# Tuning a nanobody against a nucleotidyl transferase domain protein

The target is a polymerase nucleotidyl transferase domain-containing protein.

Target sequence: MSRKNIEAEIRYITRQLIEKYSPERVILFGSAVRGDFGPDSDLDFLIIKKKTPRRRIDRMHELRDLIDYHVATDFLIYRPDEFEKRIRMGDPFLKIVLQEGKVLYG

Starting nanobody, numbered sequentially along the chain: EVQLVESGGGLVQPGGSLRLSCAASGFTIFLDTMYWVRQAPGKGLEWVSEISKFEGTTKYPDSVKGRFTISRDNAKNTLYLQMNSLRPEDTAVYYCAKISKNYLLGPTMYRGQGTLVTVSS

The predicted pose of the binder on its target:
């Protein structure tokens, strides 16, 4: 998939998230931001949203039912209070996401 | 919707102190770098303090460093500016502000209506 096609897909997913899901924050991270996106790569989004199911698997199902996308895509969905707690605890994965990630919305 | 409402301004003598508050709604202040900016009569906006998202690292220009302290209460979703040793040149309308990003539409600056601080004898 070309770079133009990946960027178009990111815009497509972002527009749907803003219009249909109403998140507080959308952050793109992983290989798409680092520039090493390859054939086996997923698009990776971290999303912060206040009103979302308690279980993470239910959050993922809700979102995947709501939006359409053509590239393998992973969604990590946190409530604001959950995100704050993990950051305060020093979560090393979230530190990397915040260091390299591109804020697309919020 | 994003809303910011400043309060706590007033008339104070030189050398005095004031504490400004900024009530935030429609977003979570922990997730954003927050700013205080001011506008003196007939002048442009001047940055006077910053508190970073997450860690809460603070920054100040030399003009207010040591006199002003930015802080936040994440539980109340409220930002503060403690202003000590006030001078006539601190007279201005004070605004709290944030920048929101949108990959499709570009960034937006939000600020409130402001609160007037007058430092005069």
């Amino acid at each position: 998939m070309s770079r133009k096609n990946i960027e178009a897909e990111i815009r497509y997913i972002t527009r749907q998230l803003i219009e249909k899901y109403s998140p507080e924050r959308v952050i793109l991270f992983g290989s798409a931001v680092r520039g090493d996106f390859g054939p086996d790569s997923d698009l990776d989004f971290l999303i912060i949203k206040k009103k979302t199911p308690r279980r993470r698997i239910d959050r993922m199902h809700e979102l995947r039912d709501l939006i359409d996308y053509h590239v393998a895509t992973d969604f990590l969905i946190y409530r604001p209070d959950e995100f704050e707690k993990r950051i305060r605890m020093g979560d090393p994965f979230l530190k990397i996401v915040l260091q390299e990630g591109k804020v697309l919305y919020g | 919707e994003v809303q910011l409402v400043e309060s706590g301004g007033g008339l104070v003598q030189p050398g005095g102190s004031l504490r400004l508050s900024c009530a935030a709604s429609g977003f979570t202040i922990f997730l954003d770098t927050m700013y205080w900016v001011r506008q003196a009569p007939g002048k442009g906006l001047e940055w006077v303090s910053e508190i970073s998202k997450f860690e809460g690292t603070t920054k100040y220009p030399d003009s207010v460093k040591g006199r002003f302290t930015i802080s936040r209460d994440n539980a109340k979703n409220t930002l503060y500016l403690q202003m000590n040793s006030l001078r006539p040149e601190d007279t201005a309308v004070y605004y709290c502000a944030k920048i929101s990003k949108n990959y499709l539409l570009g960034p937006t600056m939000y600020r409130g209506q402001g609160t007037l601080v007058t430092v005069s004898s």

All structures and outcomes here are computed predictions, and none has been tested by experiment.

## The binding loops

The first variant combines Thr28Arg and Leu31Met in CDR1 with Lys53Asn in CDR2. Thr28 hydrogen-bonds to target Glu24 and touches Pro80, Leu31 lies against target Glu24, Ile48 and Phe83, and Lys53 sits near the target's positive Arg25. Computed binding goes up, and this becomes the running best. Arg28 forms a salt bridge with target Glu84, Met31 retains Phe83 and a backbone hydrogen bond to Arg25, and Asn53 has no steady partner. Better charge matching may explain the gain, though no mutation can take sole credit.

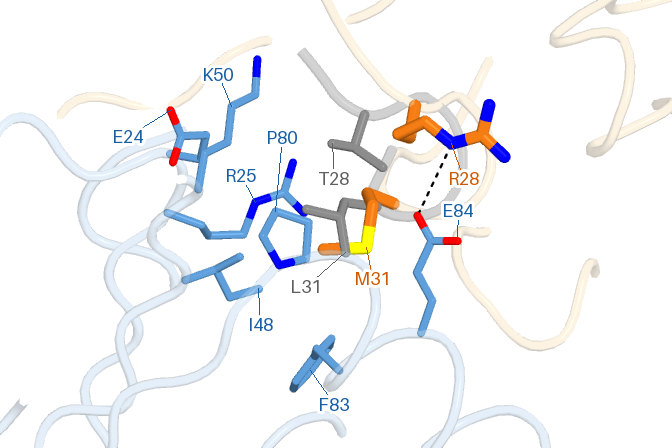
Leu31Met and Thr28Arg, with old side chains in gray, new ones in orange, and target residues including Arg25, Phe83 and Glu84 in blue. Here and below, any dashes link polar atoms that lie close in one sampled model; the text counts only contacts that most of the models share.

Next, Arg28Thr removes the bridge to target Glu84, while Phe54Val shrinks a CDR2 residue resting on target Phe83, Ile87 and Leu98. The variant ranks about the same, so the running best stands. Thr28 hydrogen-bonds to Glu84, and Val54 reaches only Ile87. The contacts do not explain why these losses cost so little.

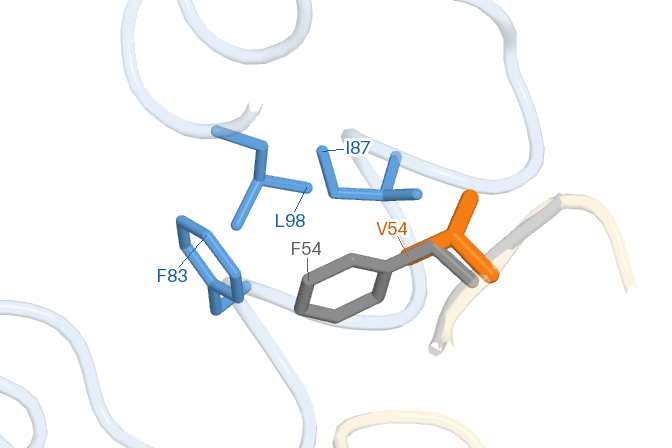
Phe54Val beside target Phe83, Ile87 and Leu98.

Met31Leu changes the residue against target Phe83, and Leu104Pro replaces a CDR3 leucine lying along the target helix at Arg11, Thr14 and Arg15. The pair ranks far worse. Leu31 adds target Ile48, but Pro104 keeps only Arg11. Proline's short reach and constrained backbone may suit this helix poorly.

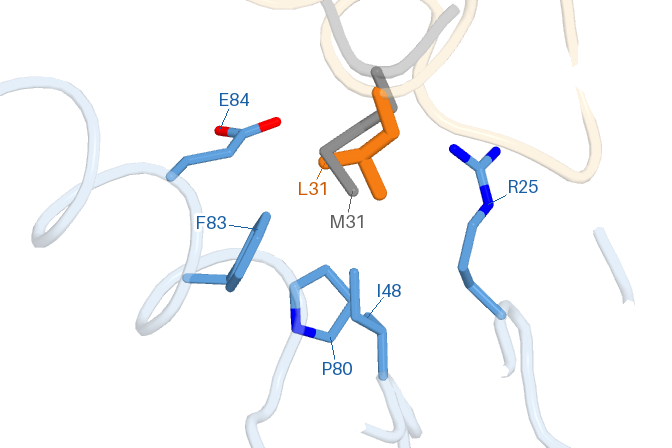
Met31Leu among target Arg25, Ile48 and Phe83.

Leu104Ile alone alters that same binder contact with target Arg11, Thr14 and Arg15. It outperforms the running best in silico and is carried forward. Isoleucine touches the same residues, so the contacts offer no explanation, although its branching might favor the loop's bound shape.

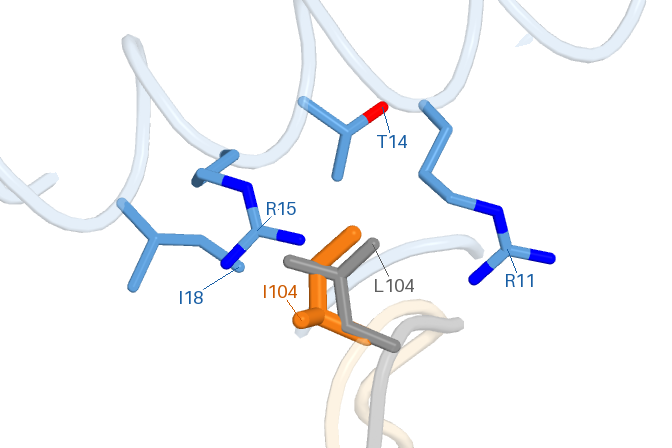
Binder Leu104Ile against target Arg11, Thr14, Arg15 and Ile18.

## CDR3 and the target's last strand

Met31Leu, beside target Phe83, now comes with Lys101Tyr and Tyr103Leu. Binder Lys101 touches target Val103 and pairs backbones with Gly106. Binder Tyr103 pairs with target Leu104 and contacts Ile10, Arg11 and Lys102. This variant is predicted to bind more weakly. The backbone pairing survives, and Leu103 trades target Ile10 and Lys102 for Thr14, but no single cause stands out.

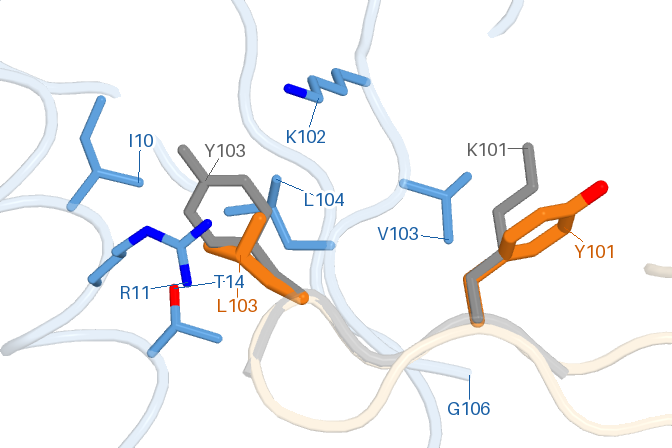
Tyr103Leu and Lys101Tyr near target Arg11, Thr14, Val103 and Leu104.

Another variant joins Lys101Tyr, over target Val103, to Arg28His and Phe30Glu. Arg28 bridges to target Glu84 near Arg88, and Phe30 leans on target Glu84, Ile87 and Arg88. Computed binding drops steeply, and the nanobody cannot be placed reliably. Plausibly, putting a carboxylate beside Glu84 while removing its positive partner is costly, as is losing the phenyl ring.

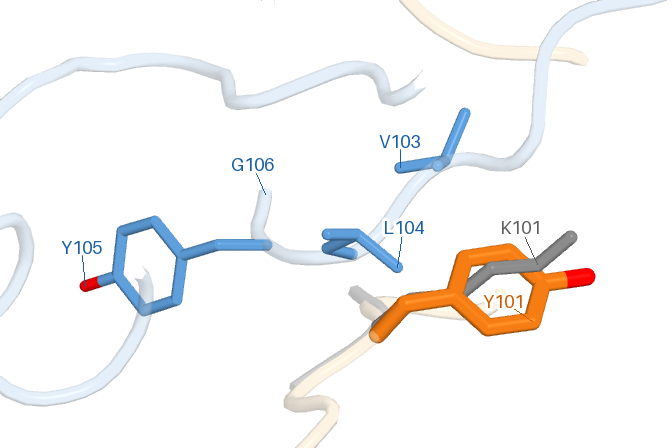
Lys101Tyr beside target Val103, Leu104, Tyr105 and Gly106.

Glu55Gly removes a CDR2 side chain with no steady target contact, and Tyr103Leu replaces the ring lying among target Ile10, Arg11, Lys102 and Leu104. Together they rank far better, and both enter the running best. Leu103 touches target Arg11, Thr14 and Leu104 with its backbone hydrogen bonds intact. Elsewhere, binder Phe30 leaves target Arg88 for Phe83 and Leu98, while binder Phe54 loses Phe83 and Ile104 loses Arg11. Glycine may let the loops settle differently, but its contribution is not isolated.

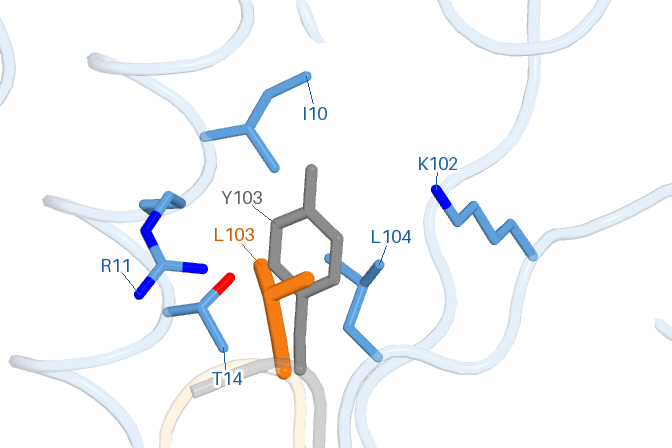
Tyr103Leu among target Ile10, Arg11, Thr14, Lys102 and Leu104.

## Around target Phe83 and Glu84

Arg28Thr, now alone, takes away the salt bridge to target Glu84. The design underperforms in silico. Thr28 still hydrogen-bonds to Glu84, but binder Phe30 slips from target Phe83 and Leu98 back toward Arg88. In this background, arginine seems to help hold its neighbor on the hydrophobic patch.

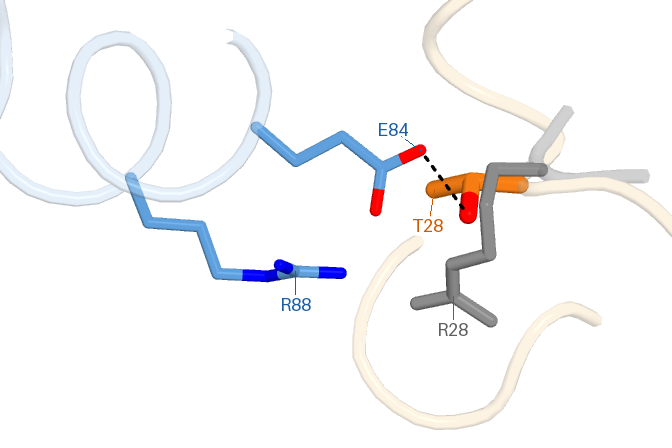
Arg28Thr with target Glu84 and Arg88.

Phe30Asn, Phe54Tyr and Ser100Arg arrive together. Phe30 covers target Phe83, Glu84, Ile87 and Leu98, Phe54 covers target Ile87, Lys95, Leu98 and Gln99, and Ser100 grazes target Gly106. The result ranks far worse, with no dependable bound arrangement. Making both aromatic positions more polar probably weakens the patch, though the bulky arginine could also interfere.

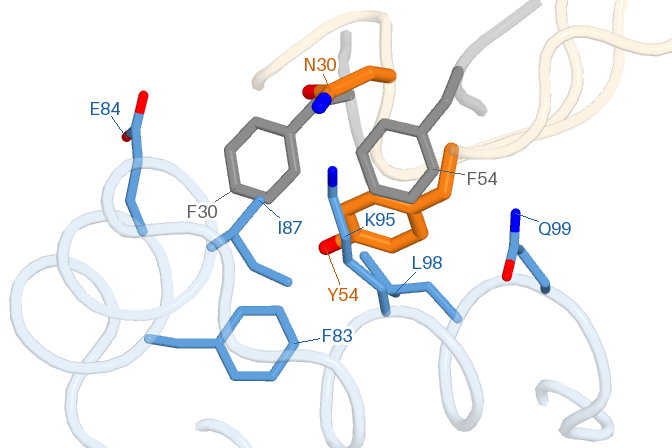
Phe54Tyr and Phe30Asn laid onto the earlier design's pose, near target Phe83, Ile87 and Leu98.

Met31Val shortens a side chain that now touches target Arg25, Phe83 and Leu98. This mutation alone sends computed binding sharply down and leaves the nanobody's placement uncertain. Valine branches close to the backbone and presumably cannot reach where flexible methionine does.

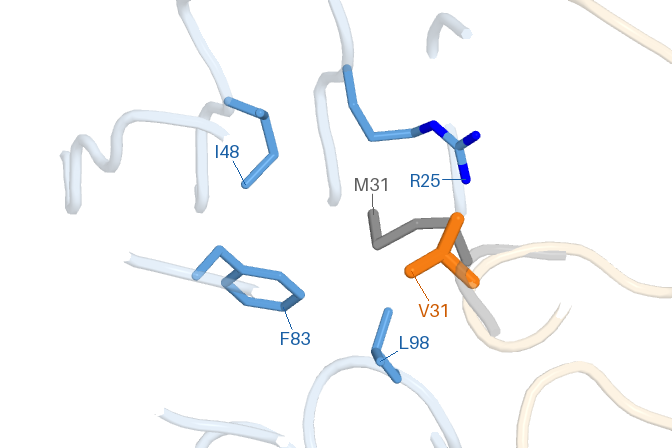
Met31Val laid onto the earlier design's pose, among target Arg25, Ile48, Phe83 and Leu98.

## Both ends of the interface

Met31Leu alters that same site, accompanied by Leu103Tyr and Ile104Pro. Binder Leu103 sits against target Arg11, Thr14 and Leu104, and Ile104 against target Arg15. The variant is predicted to bind much more weakly. Leu31 loses target Leu98, Tyr103 loses Thr14, and Pro104 exchanges Arg15 for Arg11. Binder Phe30 and Phe54 also shed contacts. Proline again accompanies a large loss, but both times alongside Met31Leu, so the blame cannot be assigned.

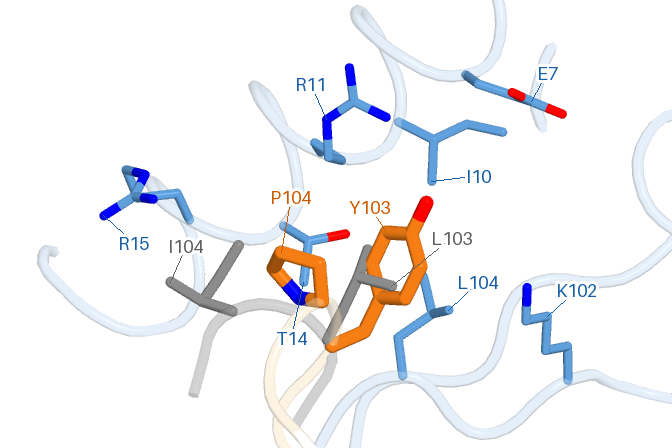
Leu103Tyr and Ile104Pro near target Arg11, Thr14, Arg15 and Leu104.

Arg28Ile removes the partner of target Glu84, while Ile99Trp enlarges a CDR3 residue that only brushes target Gly106. This combination ranks far worse and yields no trustworthy complex. The missing bridge may contribute, and tryptophan may crowd the base of the loop.

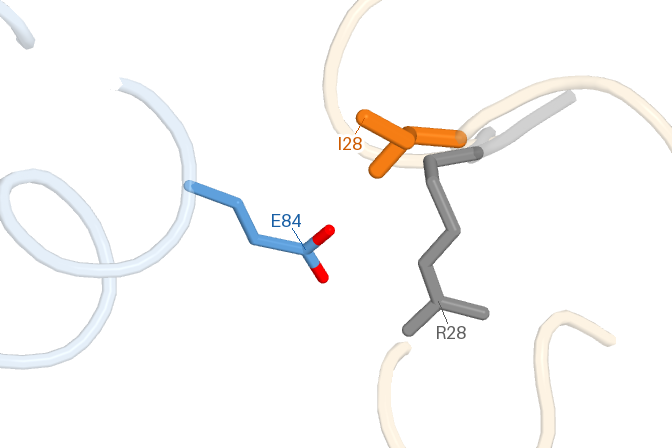
Arg28Ile laid onto the earlier design's pose, beside target Glu84.

Lys101Trp and Asn102Trp put large rings where the binder meets target Val103 and Tyr105, respectively. Computed binding goes down. The tryptophans touch more of the strand, but binder Leu103 shifts toward target Ile18, giving up Thr14 and Arg11, including its hydrogen bond to the latter. The added bulk appears to pull CDR3 out of position on the helix.

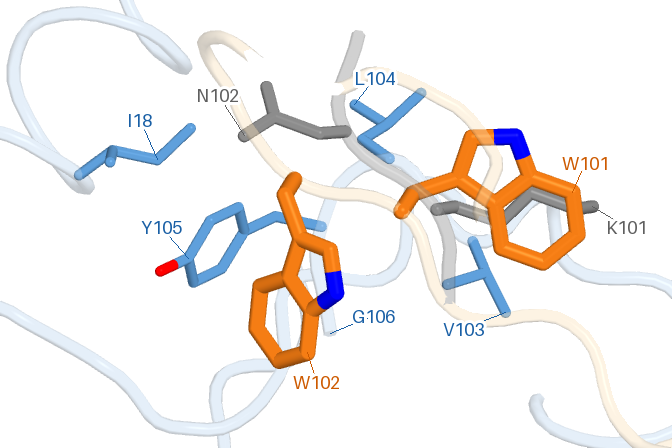
Lys101Trp and Asn102Trp with target Ile18, Val103, Tyr105 and Gly106.

## Around target Leu98

Phe54Tyr adds just a hydroxyl to the ring that contacts target Ile87, Lys95, Leu98 and Gln99. It underperforms by a wide margin in silico. Tyr54 keeps Lys95 and Gln99 but leaves Ile87 and Leu98, and binder Met31 loses Leu98 too. The likely trouble is that a hydroxyl is costly to bury against hydrocarbon.

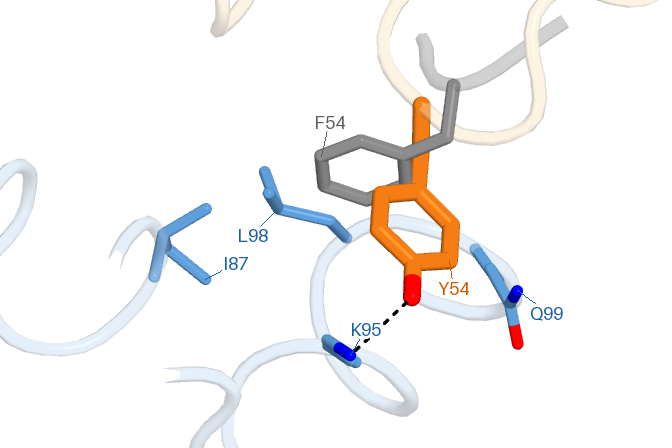
Phe54Tyr beside target Ile87, Lys95, Leu98 and Gln99.

Arg28Thr and Met31Leu restore the starting CDR1, replacing the bridge to target Glu84 and the methionine against Arg25, Phe83 and Leu98. Predicted binding is far weaker. Thr28 merely skims target Pro80, Leu31 lies on Ile48 and Phe83, and binder Phe30 loses Phe83 and Leu98. The drop exceeds that of Arg28Thr alone, suggesting that methionine helps here.

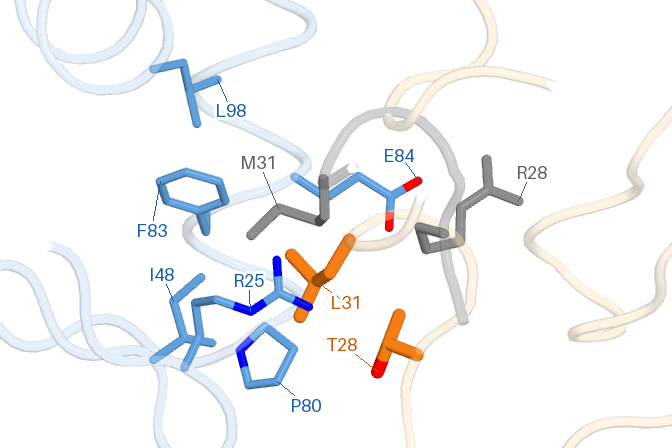
Met31Leu and Arg28Thr near target Ile48, Pro80, Phe83, Glu84 and Leu98.

With Phe54Leu, an aliphatic side chain replaces the ring on target Ile87, Lys95, Leu98 and Gln99. The variant ranks worse. Leu54 misses Ile87 but keeps the rest, and binder Asn53 gains a hydrogen bond to the backbone of target Leu98. Staying nonpolar may be why leucine costs less than tyrosine.

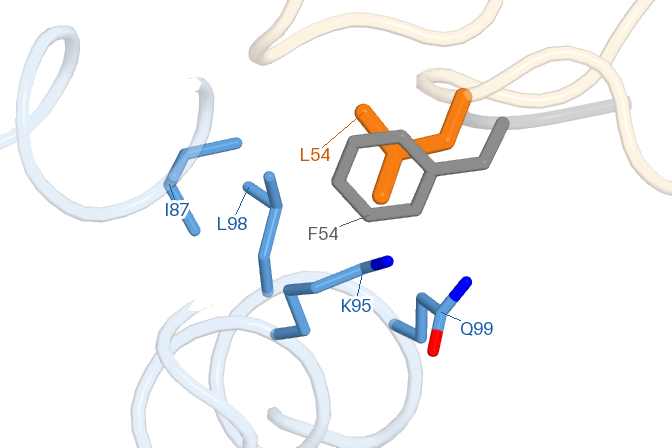
Phe54Leu against target Ile87, Lys95, Leu98 and Gln99.

## Between the target's helix and strand

Met31Leu, Lys101Tyr and Leu103Tyr change the residues against target Phe83 and Leu98, against Val103, and between Arg11 and Leu104, respectively. Computed binding is essentially unchanged, and the running best stays. Leu31 loses target Leu98, both tyrosines preserve the backbone pairing, and Tyr103 adds target Ile10 and Lys102. Gains may offset losses. The tie also hints that Gly55 mattered in the earlier jump, since this variant holds level without Leu103.

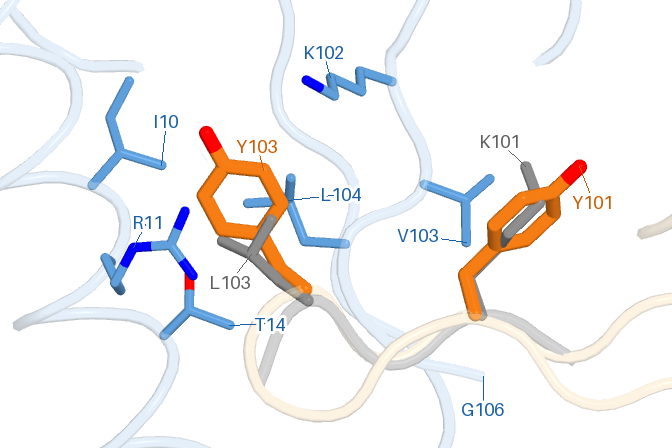
Leu103Tyr and Lys101Tyr with target Ile10, Arg11, Val103 and Leu104.

Met31Leu and Leu103Tyr recur at those sites with Phe54Val, which removes the ring spanning target Ile87, Lys95, Leu98 and Gln99. This design ranks far worse. Val54 hardly reaches Leu98 and Gln99, and binder Phe30 loses Leu98, while Tyr103 keeps its backbone bonds. Valine is the likeliest cause, although its earlier tolerance implies that the cost depends on the surrounding sequence.

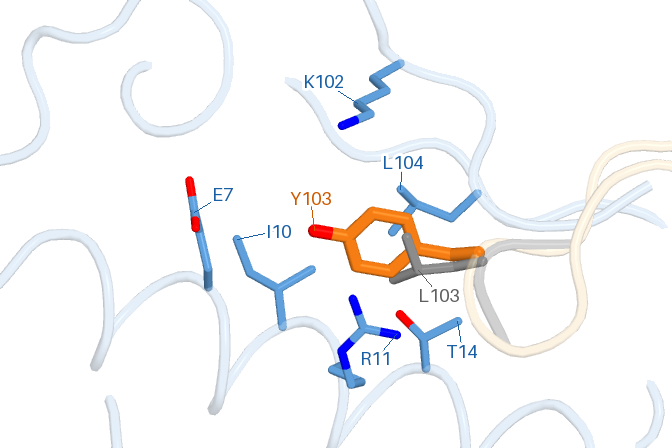
Leu103Tyr among target Ile10, Arg11, Thr14 and Leu104.

Arg28Thr, Lys101Tyr and Ile104Gly replace the partners of target Glu84, Val103 and Arg15, respectively. Computed binding falls a long way. Thr28 scarcely meets Glu84, Gly104 has no steady contact, and binder Leu103 loses its hydrogen bonds to target Arg11 and Leu104. Tyr101 keeps lysine's contacts. Glycine probably loosens CDR3, compounding the loss of the salt bridge.

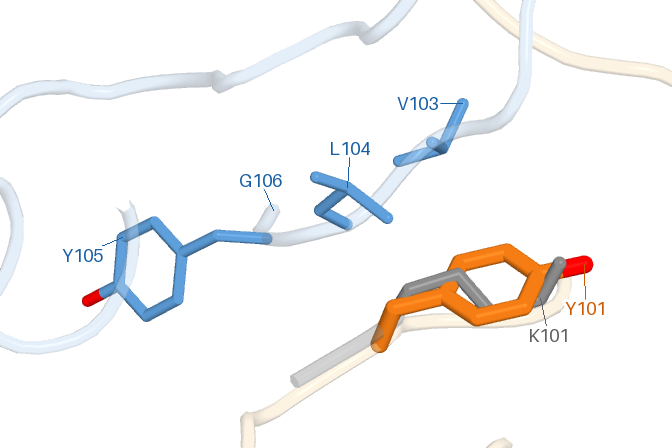
Lys101Tyr alongside target Val103, Leu104, Tyr105 and Gly106.

## The whole interface

The best design overall carries Thr28Arg, Leu31Met, Lys53Asn, Glu55Gly, Tyr103Leu and Leu104Ile. It ranks far better than the start, and its interface is predicted with confidence.

Final sequence: EVQLVESGGGLVQPGGSLRLSCAASGFRIFMDTMYWVRQAPGKGLEWVSEISNFGGTTKYPDSVKGRFTISRDNAKNTLYLQMNSLRPEDTAVYYCAKISKNLILGPTMYRGQGTLVTVSS

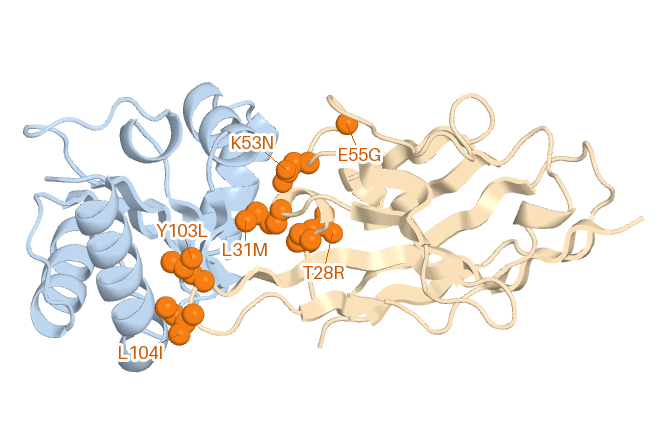
The final complex, with the target in pale blue, the binder in pale orange, and side chains that differ from the start as orange spheres.

The predictions favor nonpolar cover for target Phe83, Ile87 and Leu98, supplied by binder Phe30, Met31 and Phe54. Single mutations support phenylalanine over tyrosine or leucine at 54, and methionine over valine at 31. Beside this patch they favor complementary charge, with binder Arg28 facing target Glu84. Binder Asp32, never varied, bridges to target Arg25. The uncharged Asn53 and Gly55 accompany gains, though neither is tested alone.

In CDR3, the favored designs pair the backbones of binder residues 101 and 103 with target Gly106 and Leu104. Those side chains have some latitude: lysine or tyrosine at 101, and leucine or tyrosine at 103, depending on context. Binder position 104 fares best with isoleucine against the target helix.

The predictions argue against polar or undersized residues on the hydrophobic patch and against giving up the bridge to target Glu84. On the weaker evidence of combined mutations, they also disfavor proline or glycine at binder 104 and tryptophans along CDR3.